# Tuning a nanobody against a DUF4258 protein, swap by swap

The nanobody covers a surface of helices, loops and adjoining strands on a DUF4258 domain-containing protein from Actinomycetes. This surface mixes hydrophobic side chains with charged ones, many of them acidic. Every structure and outcome below is computed, not measured, with effects on binding predicted from modelled interfaces.

Target sequence: MISDVIEWDENNLDHACRRLTAVEIEQVISNAASYRRHRRYPDRVLFTDSAHGGKRATVVARYDAGRRRIRPITAWEEP

Starting nanobody: QVQLVESGGGLVQAGGSLRLSCAASGFTRSPYEMNWFRRAPGKEREFVAAIQLSRGTLFYTDSVQGRFTISRDHAKNTVSLQMNSLRPEDTAVYYCAAAVLESMRWNYYWGQGTRVTVSA

In silico complex, binder last:
């Protein structure tokens, strides 16, 4: 069973990891049971769930359903 | 072959300090991120601190903020964790981990761990 793959390169790495570590972003996406579509940008999705230490966070990513790839864009901790 | 070797663990009384070191070798690509995790007896491994090597950005879990400092020594290719004001709840095996970006995915490399015991 091939699951959706989280994809990283020089184009998204530093921006996405500004506020959360790479491990935390991966944890949020992996823990989320579902995602929400971005209200304005149809190719973007939001994941909100827990990272380690009980931290809750939101990750915004570009989702390419045809390629089954998730590309993180930015992330932040929820209050 | 990648190797991460932690050192500096030991027994210390509450209020004391320890400095952990992680020596990294064998990387064909520089790590993006170096992390410290810990595992207390009977508990899951938890994040402690991280440094993003390109920009020097530092991350800490809330329970260690202000007490622990992660730093990098370029000359020795090591990452250190200075642990001050230690408490019994900091007792754990501490692991160093490196995140390397390979083929558009993170590969994580782990050390064997170093034991820290903080007595009351």
């Amino acid at each position: 069973m091939i699951s959706d793959v989280i994809e990283w390169d020089e184009n998204n790495l530093d921006h996405a990891c500004r506020r959360l570590t790479a491990v935390e972003i991966e944890q949020v996406i992996s823990n989320a049971a579902s995602y929400r579509r971005h209200r304005r940008y149809p190719d973007r999705v939001l994941f909100t769930d827990s990272a380690h230490g009980g931290k809750r966070a939101t990750v915004v990513a570009r989702y390419d359903a045809g390629r089954r790839r998730i590309r993180p864009i930015t992330a932040w901790e929820e209050p | 072959q990648v190797q991460l070797v932690e050192s500096g663990g030991g027994l210390v009384q509450a209020g004391g300090s320890l400095r952990l070191s992680c020596a990294a070798s064998g990387f064909t690509r520089s790590p993006y991120e170096m992390n410290w995790f810990r595992r207390a007896p009977g508990k899951e491994r938890e994040f402690v601190a991280a440094i993003q090597l390109s920009r020097g950005t530092l991350f800490y879990t809330d329970s260690v903020q202000g007490r622990f400092t992660i730093s990098r020594d370029h000359a020795k290719n090591t990452v250190s964790l200075q642990m001050n004001s230690l408490r019994p709840e900091d007792t754990a095996v501490y692991y160093c981990a490196a995140a390397v970006l390979e083929s558009m995915r993170w590969n994580y490399y782990w050390g064997q761990g170093t034991r820290v015991t903080v007595s009351a």

Residues are numbered sequentially along each chain, without an antibody numbering scheme. The nanobody's CDR3 loop lies along the target from Val5 to Asp9 and reaches Val23 and Glu26, while CDR1 and CDR2 cover the target from Leu13 to Ala22. Every swap is in the nanobody, and each step is compared with the current lead, the best design so far.

## CDR3 at the edges of the site

The first step is Tyr108Leu, and the predicted verdict is neutral. Tyrosine rests against the target's Val23, which leucine only grazes, so that contact seems to contribute little. The starting design remains the current lead.

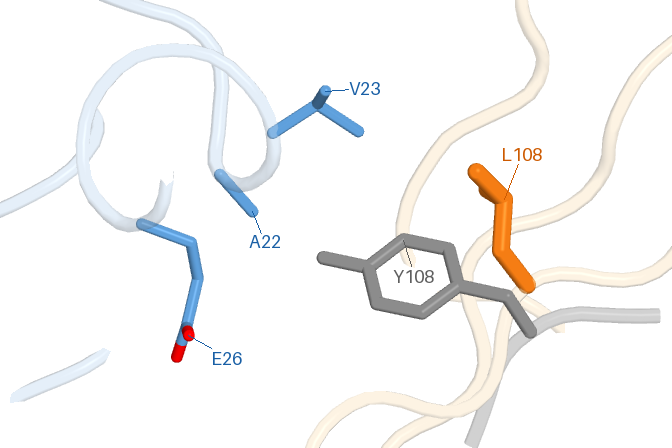
Tyr108Leu, with the old side chain in gray, the new one in orange and the target's Ala22, Val23 and Glu26 in blue. Here and below, any dashes link polar atoms that lie close in one sampled model; the discussion ignores those that don't recur across predictions.

Once Met104Ser is in the sequence, affinity is expected to be lower. Methionine lies against the target's Glu7 while its backbone hydrogen-bonds to that of Trp8. The variant cannot be placed reliably on the target, so lost packing is only a plausible cause.

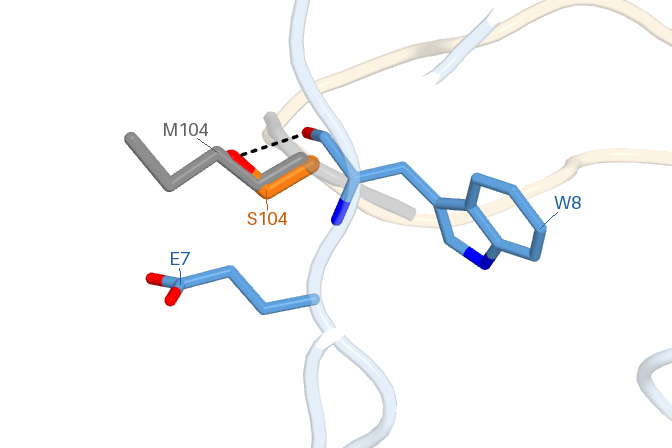
Met104Ser beside the target's Glu7 and Trp8.

## CDR1 and CDR2 along a helix and its loop

For Tyr32Phe with Gln52Asn, the predicted change in binding is a decrease. Tyr32 covers the target's Leu13 and Cys17 and hydrogen-bonds to Asp14, while Gln52 bonds to the backbone of Cys17. Removing a hydroxyl and shortening an amide side chain could cost both bonds, but the modelled pose is uncertain and neither swap is isolated.

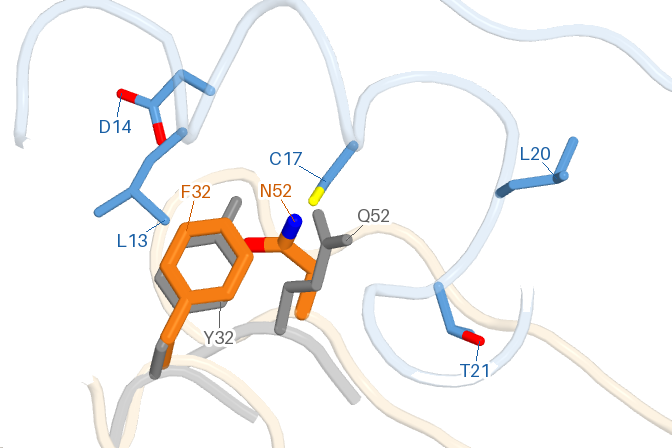
Tyr32Phe and Gln52Asn with the target's Leu13, Asp14, Cys17, Leu20 and Thr21.

The mutant carrying Tyr32Trp and Thr57Asp is predicted to bind less tightly than the current lead. Tryptophan may be too bulky for the tyrosine's place, whereas Thr57 had only brushed the target's Arg18. No dependable pose emerges to show which swap matters.

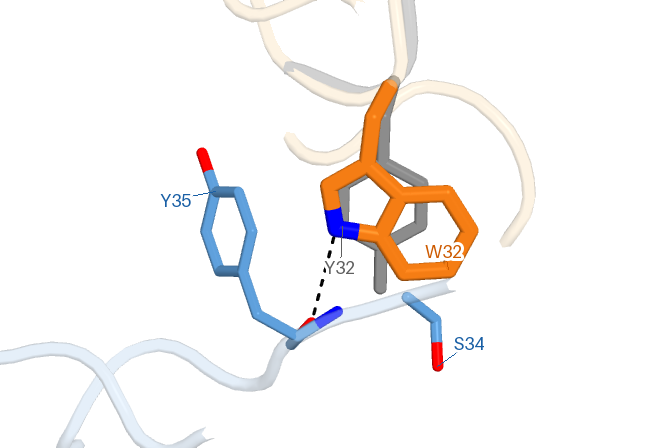
Tyr32Trp, with the old binder laid onto the new pose, near the target's Ser34 and Tyr35.

Next come Phe59Leu and Tyr108Met, and predicted binding worsens. The pair removes one ring from the target's Arg19, Leu20 and Thr21 and another from Val23. The earlier tolerance at position 108 casts suspicion on Leu59, though the new contacts are uncertain.

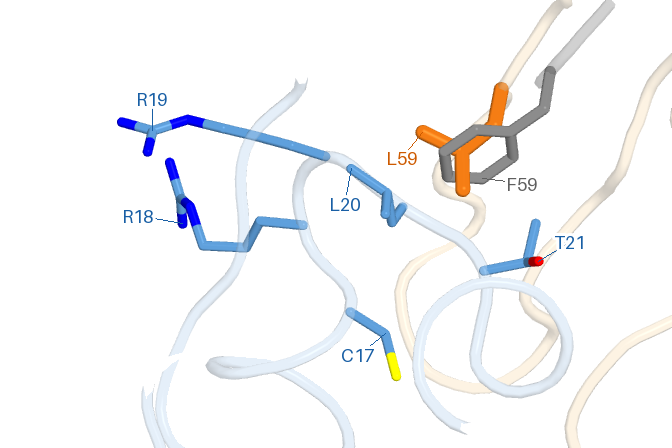
Phe59Leu beside the target's stretch from Cys17 to Thr21.

Tyr32Arg, tried alone, comes out as a predicted loss. Arginine could in principle pair with the target's Asp14, but no reliable arrangement is found. A charge is probably a poor substitute for a ring over the target's Leu13 and Cys17.

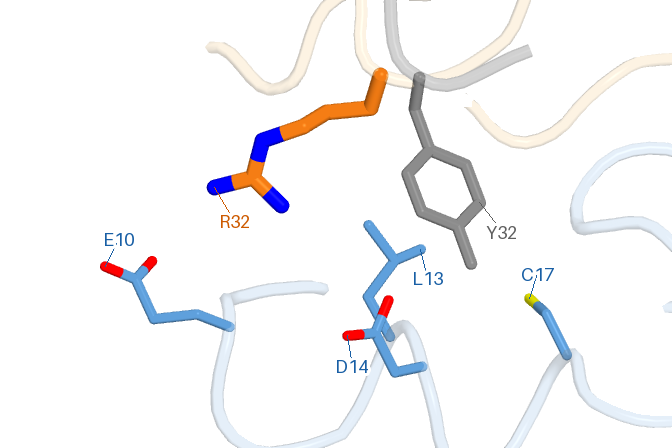
Tyr32Arg with the target's Glu10, Leu13, Asp14 and Cys17.

With Ser54Arg and Phe59Arg in place, predicted affinity is far higher. Ser54 scarcely reached the target's Asp14, whereas Arg54 forms salt bridges with both Glu10 and Asp14. Arg59 gives up the ring's contacts with the target's Arg19 and Leu20, keeps Thr21, and bridges to Glu24 and Glu77. Long, positive side chains appear to suit these acidic patches, although the credit cannot be divided. Both swaps enter the current lead.

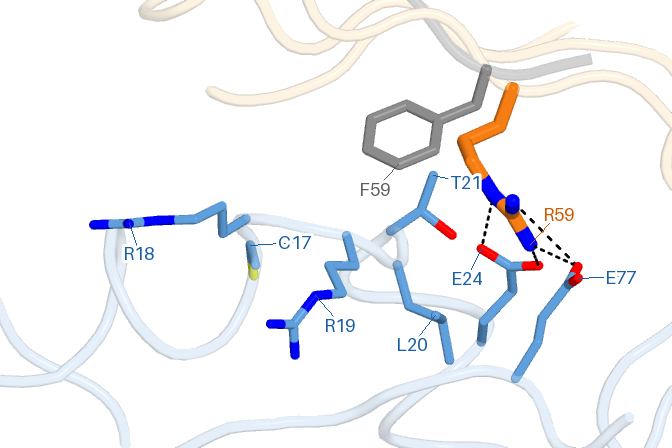
Phe59Arg with the target's Cys17 to Thr21, Glu24 and Glu77.

## CDR3 around the target's Trp8

For Met104Ser in this new background, the computed change is a decrease in binding. Serine keeps the backbone pairing with the target's Trp8 and adds another hydrogen bond to that backbone, but loses methionine's packing against Glu7 and Trp8. The packing seems worth more than the added bond.

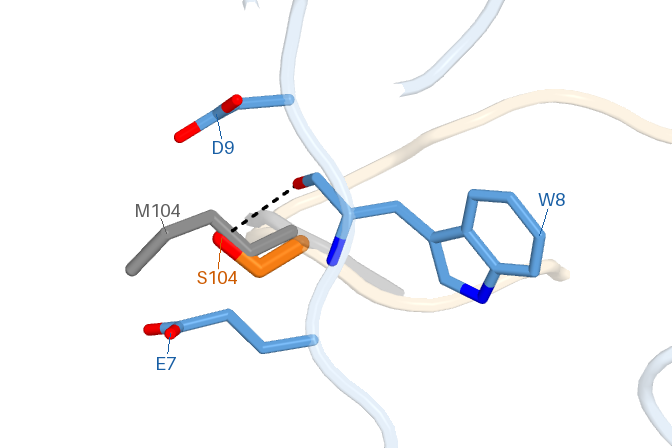
Met104Ser with the target's Glu7, Trp8 and Asp9.

The Trp106Leu mutant is expected to bind more tightly than the current lead. Tryptophan touches the target's Trp8, Leu13, Ala22 and Glu26, and leucine retains only Trp8. However, the nanobody's framework residues Phe37 and Phe47 now meet the target's Val23, and Phe37 also reaches the target's His52. A smaller side chain may let the framework settle closer, so a swap must be judged across the whole interface. Leu106 is carried forward.

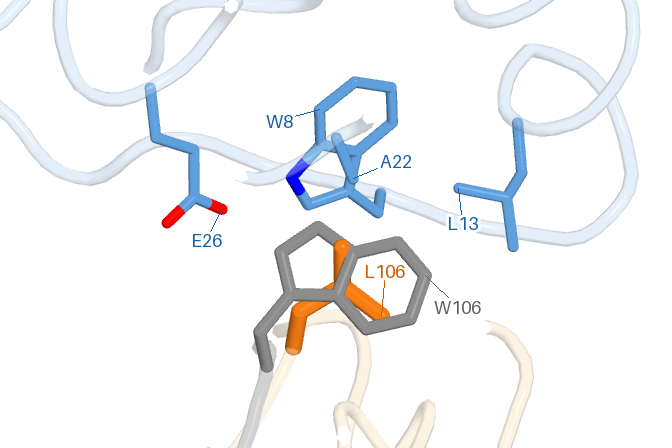
Trp106Leu among the target's Trp8, Leu13, Ala22 and Glu26.

## The centre of the site and its flanks

The next step combines Tyr32Pro and Arg105Phe, and predicted binding worsens sharply. Proline keeps the target's Leu13 but loses Cys17 and the bond to Asp14, while Phe105 trades contact with the target's Val5 for a glancing approach to Ile6 and Trp8. The target's Glu10 also switches salt-bridge partners, from the nanobody's Arg54 to Arg29. Losing the ring at position 32 is a likely contributor, though not an isolated one.

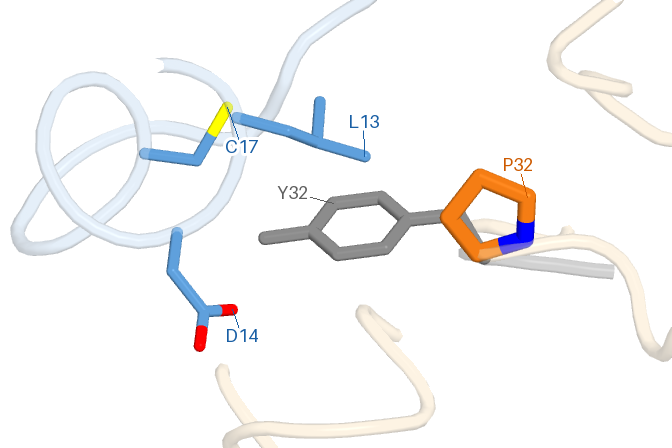
Tyr32Pro beside the target's Leu13, Asp14 and Cys17.

For Glu33Arg with Arg105Ile, the predicted verdict is a large loss. Glu33 sits against the target's Thr21 and Ala22 and hydrogen-bonds to the backbone of Ala22 and Val23, while Arg105 touches the target's Val5. A carboxylate can accept bonds from backbone amides, which arginine's side chain cannot. That may explain the result, but the double mutant has no trustworthy pose.

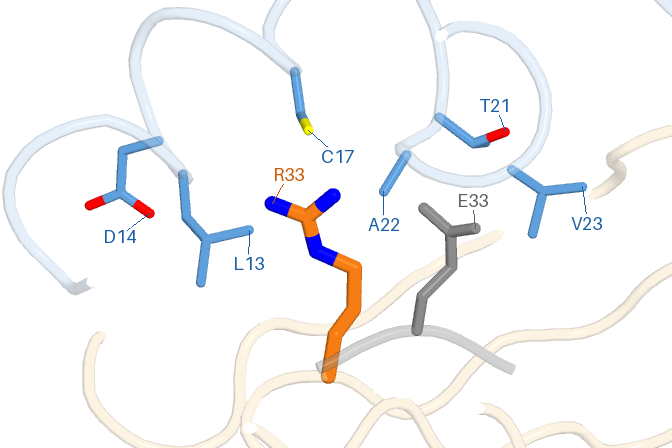
Glu33Arg with the target's Leu13, Asp14, Cys17 and Thr21 to Val23.

Once Arg59Ile and Leu106Val are introduced, affinity is expected to be far lower. Isoleucine touches the target's Leu20 and Thr21 but cannot bridge to Glu24 or Glu77. Valine keeps the target's Trp8 and adds Ala22. Elsewhere, the nanobody's Glu33 loses its bonds to the target's backbone, and new contacts from its Phe47, Gln52 and Tyr108 apparently do not compensate.

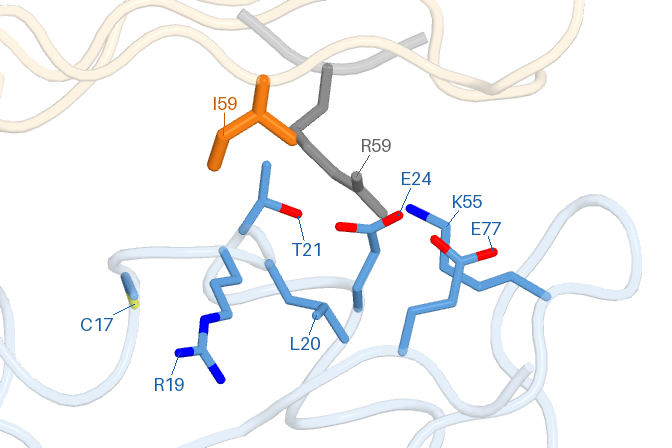
Arg59Ile with the target's Arg19 to Thr21, Glu24, Lys55 and Glu77.

For Tyr108Phe, essentially no change in binding is predicted. The ring stays on the target's Val23 and loses contact with Glu26, again suggesting a tolerant position. The current lead keeps tyrosine.

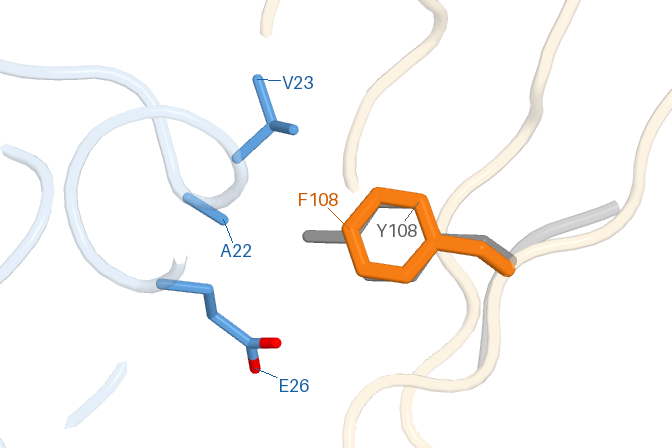
Tyr108Phe beside the target's Ala22, Val23 and Glu26.

The Glu33Met mutant is predicted to bind far less tightly than the current lead. Methionine still touches the target's Thr21, but loses the packing on Ala22 and the bonds to the backbone of Ala22 and Val23. Salt bridges to the target's Glu10 and Glu77 disappear too. Since the two side chains are similar in size, this single swap points to the carboxylate as an anchor that may also position CDR2.

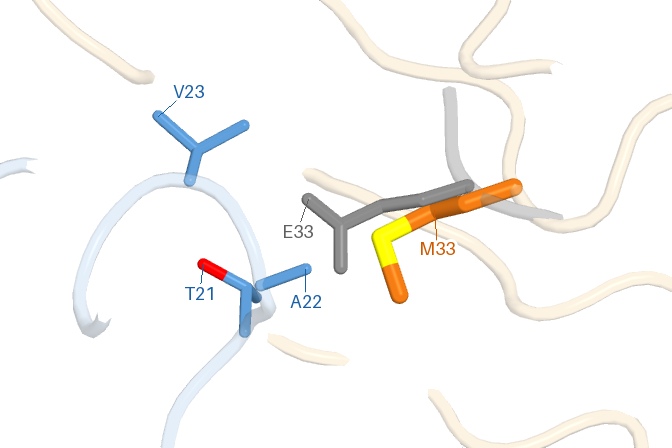
Glu33Met with the target's Thr21, Ala22 and Val23.

Now Arg59Ile is examined alone, and modelled binding worsens. Isoleucine keeps only the target's Thr21, giving up the bridges to Glu24 and Glu77 with no added packing in return. Removing a positive charge near the target's Lys55 is apparently too little compensation.

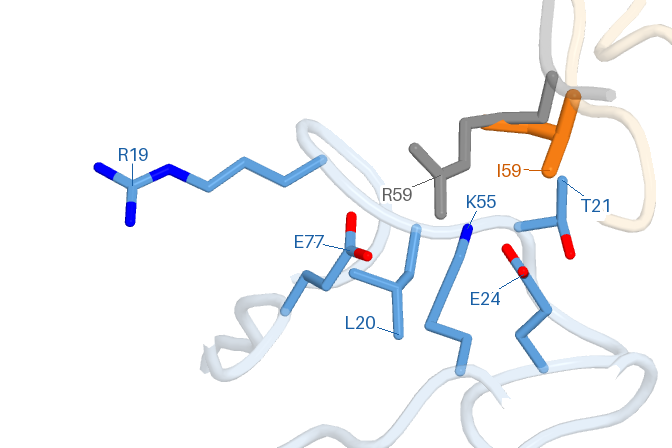
Arg59Ile near the target's Arg19, Leu20, Thr21, Glu24, Lys55 and Glu77.

Tyr32Phe with Arg59Trp registers as a predicted gain. Phe32 loses the bond to the target's Asp14 but adds Ala22 to Leu13 and Cys17. Trp59 gives up the salt bridges, yet spreads over the target's Arg19, Leu20 and Thr21, hydrogen-bonds to the backbone of Arg19, and brings no charge near Lys55. This broad contact may supply what isoleucine could not.

The nanobody's Gln52 also regains its bond to the target's Cys17 backbone, and Leu106 reaches the target's Leu13, although the framework contacts gained earlier are lost. Both swaps join the current lead, with their separate effects unknown.

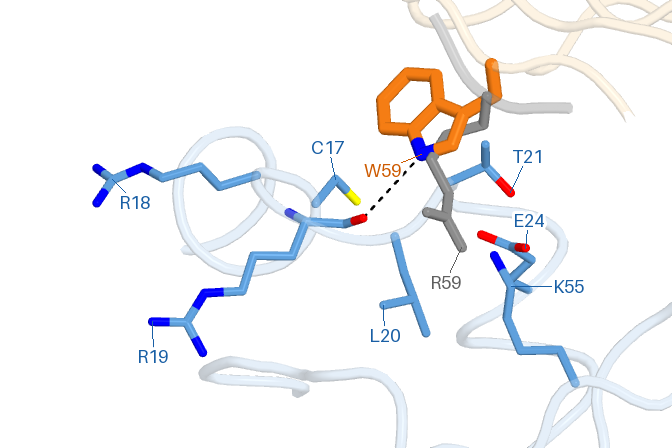
Arg59Trp with the target's Cys17 to Thr21, Glu24 and Lys55.

With Phe32Leu in the sequence, predicted affinity is far lower. Phenylalanine spans the target's Leu13, Cys17 and Ala22, whereas the leucine variant cannot be positioned with confidence. Hydrophobicity alone seems insufficient here, and the flat ring probably matters. Phe32 stays.

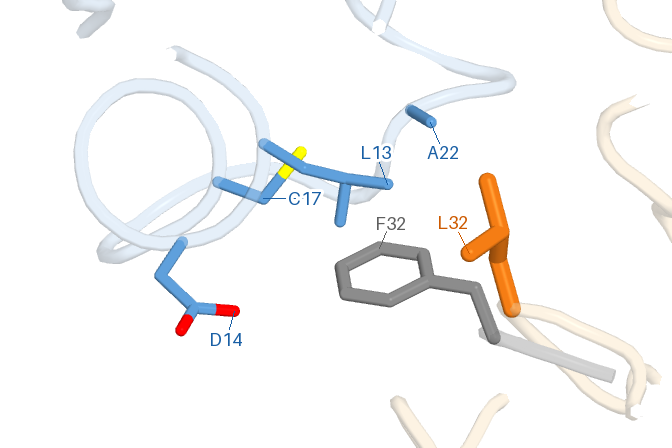
Phe32Leu with the target's Leu13, Asp14, Cys17 and Ala22.

## The whole interface

The best design of the series carries Tyr32Phe, Ser54Arg, Phe59Trp and Trp106Leu. Its interface is modelled with confidence, and it is predicted to bind far better than the start.

Final nanobody: QVQLVESGGGLVQAGGSLRLSCAASGFTRSPFEMNWFRRAPGKEREFVAAIQLRRGTLWYTDSVQGRFTISRDHAKNTVSLQMNSLRPEDTAVYYCAAAVLESMRLNYYWGQGTRVTVSA

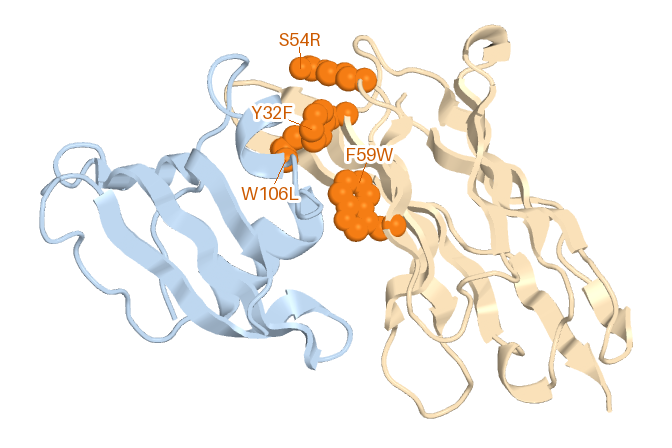
The final complex, with the target in pale blue, the nanobody in pale orange and the side chains that differ from the start as orange spheres.

In CDR1, the predictions favor a six-membered aromatic ring at position 32, over the target's Leu13 and Cys17, and glutamate at 33, facing the backbone of the target's Ala22 and Val23. In CDR2, the better designs carry Arg54 beside the target's Glu10 and Asp14, though it is never tested alone. Position 59 does well with either arginine reaching the target's acids or tryptophan covering its loop from Arg19 to Thr21.

In CDR3, the predictions favor methionine at 104 and leucine over tryptophan at 106, both near the target's Trp8, while position 108 tolerates tyrosine, phenylalanine or leucine. They argue against replacing the ring at 32 with a charged or aliphatic side chain, removing the carboxylate at 33, putting a branched aliphatic residue at 59, or shrinking 104 to serine.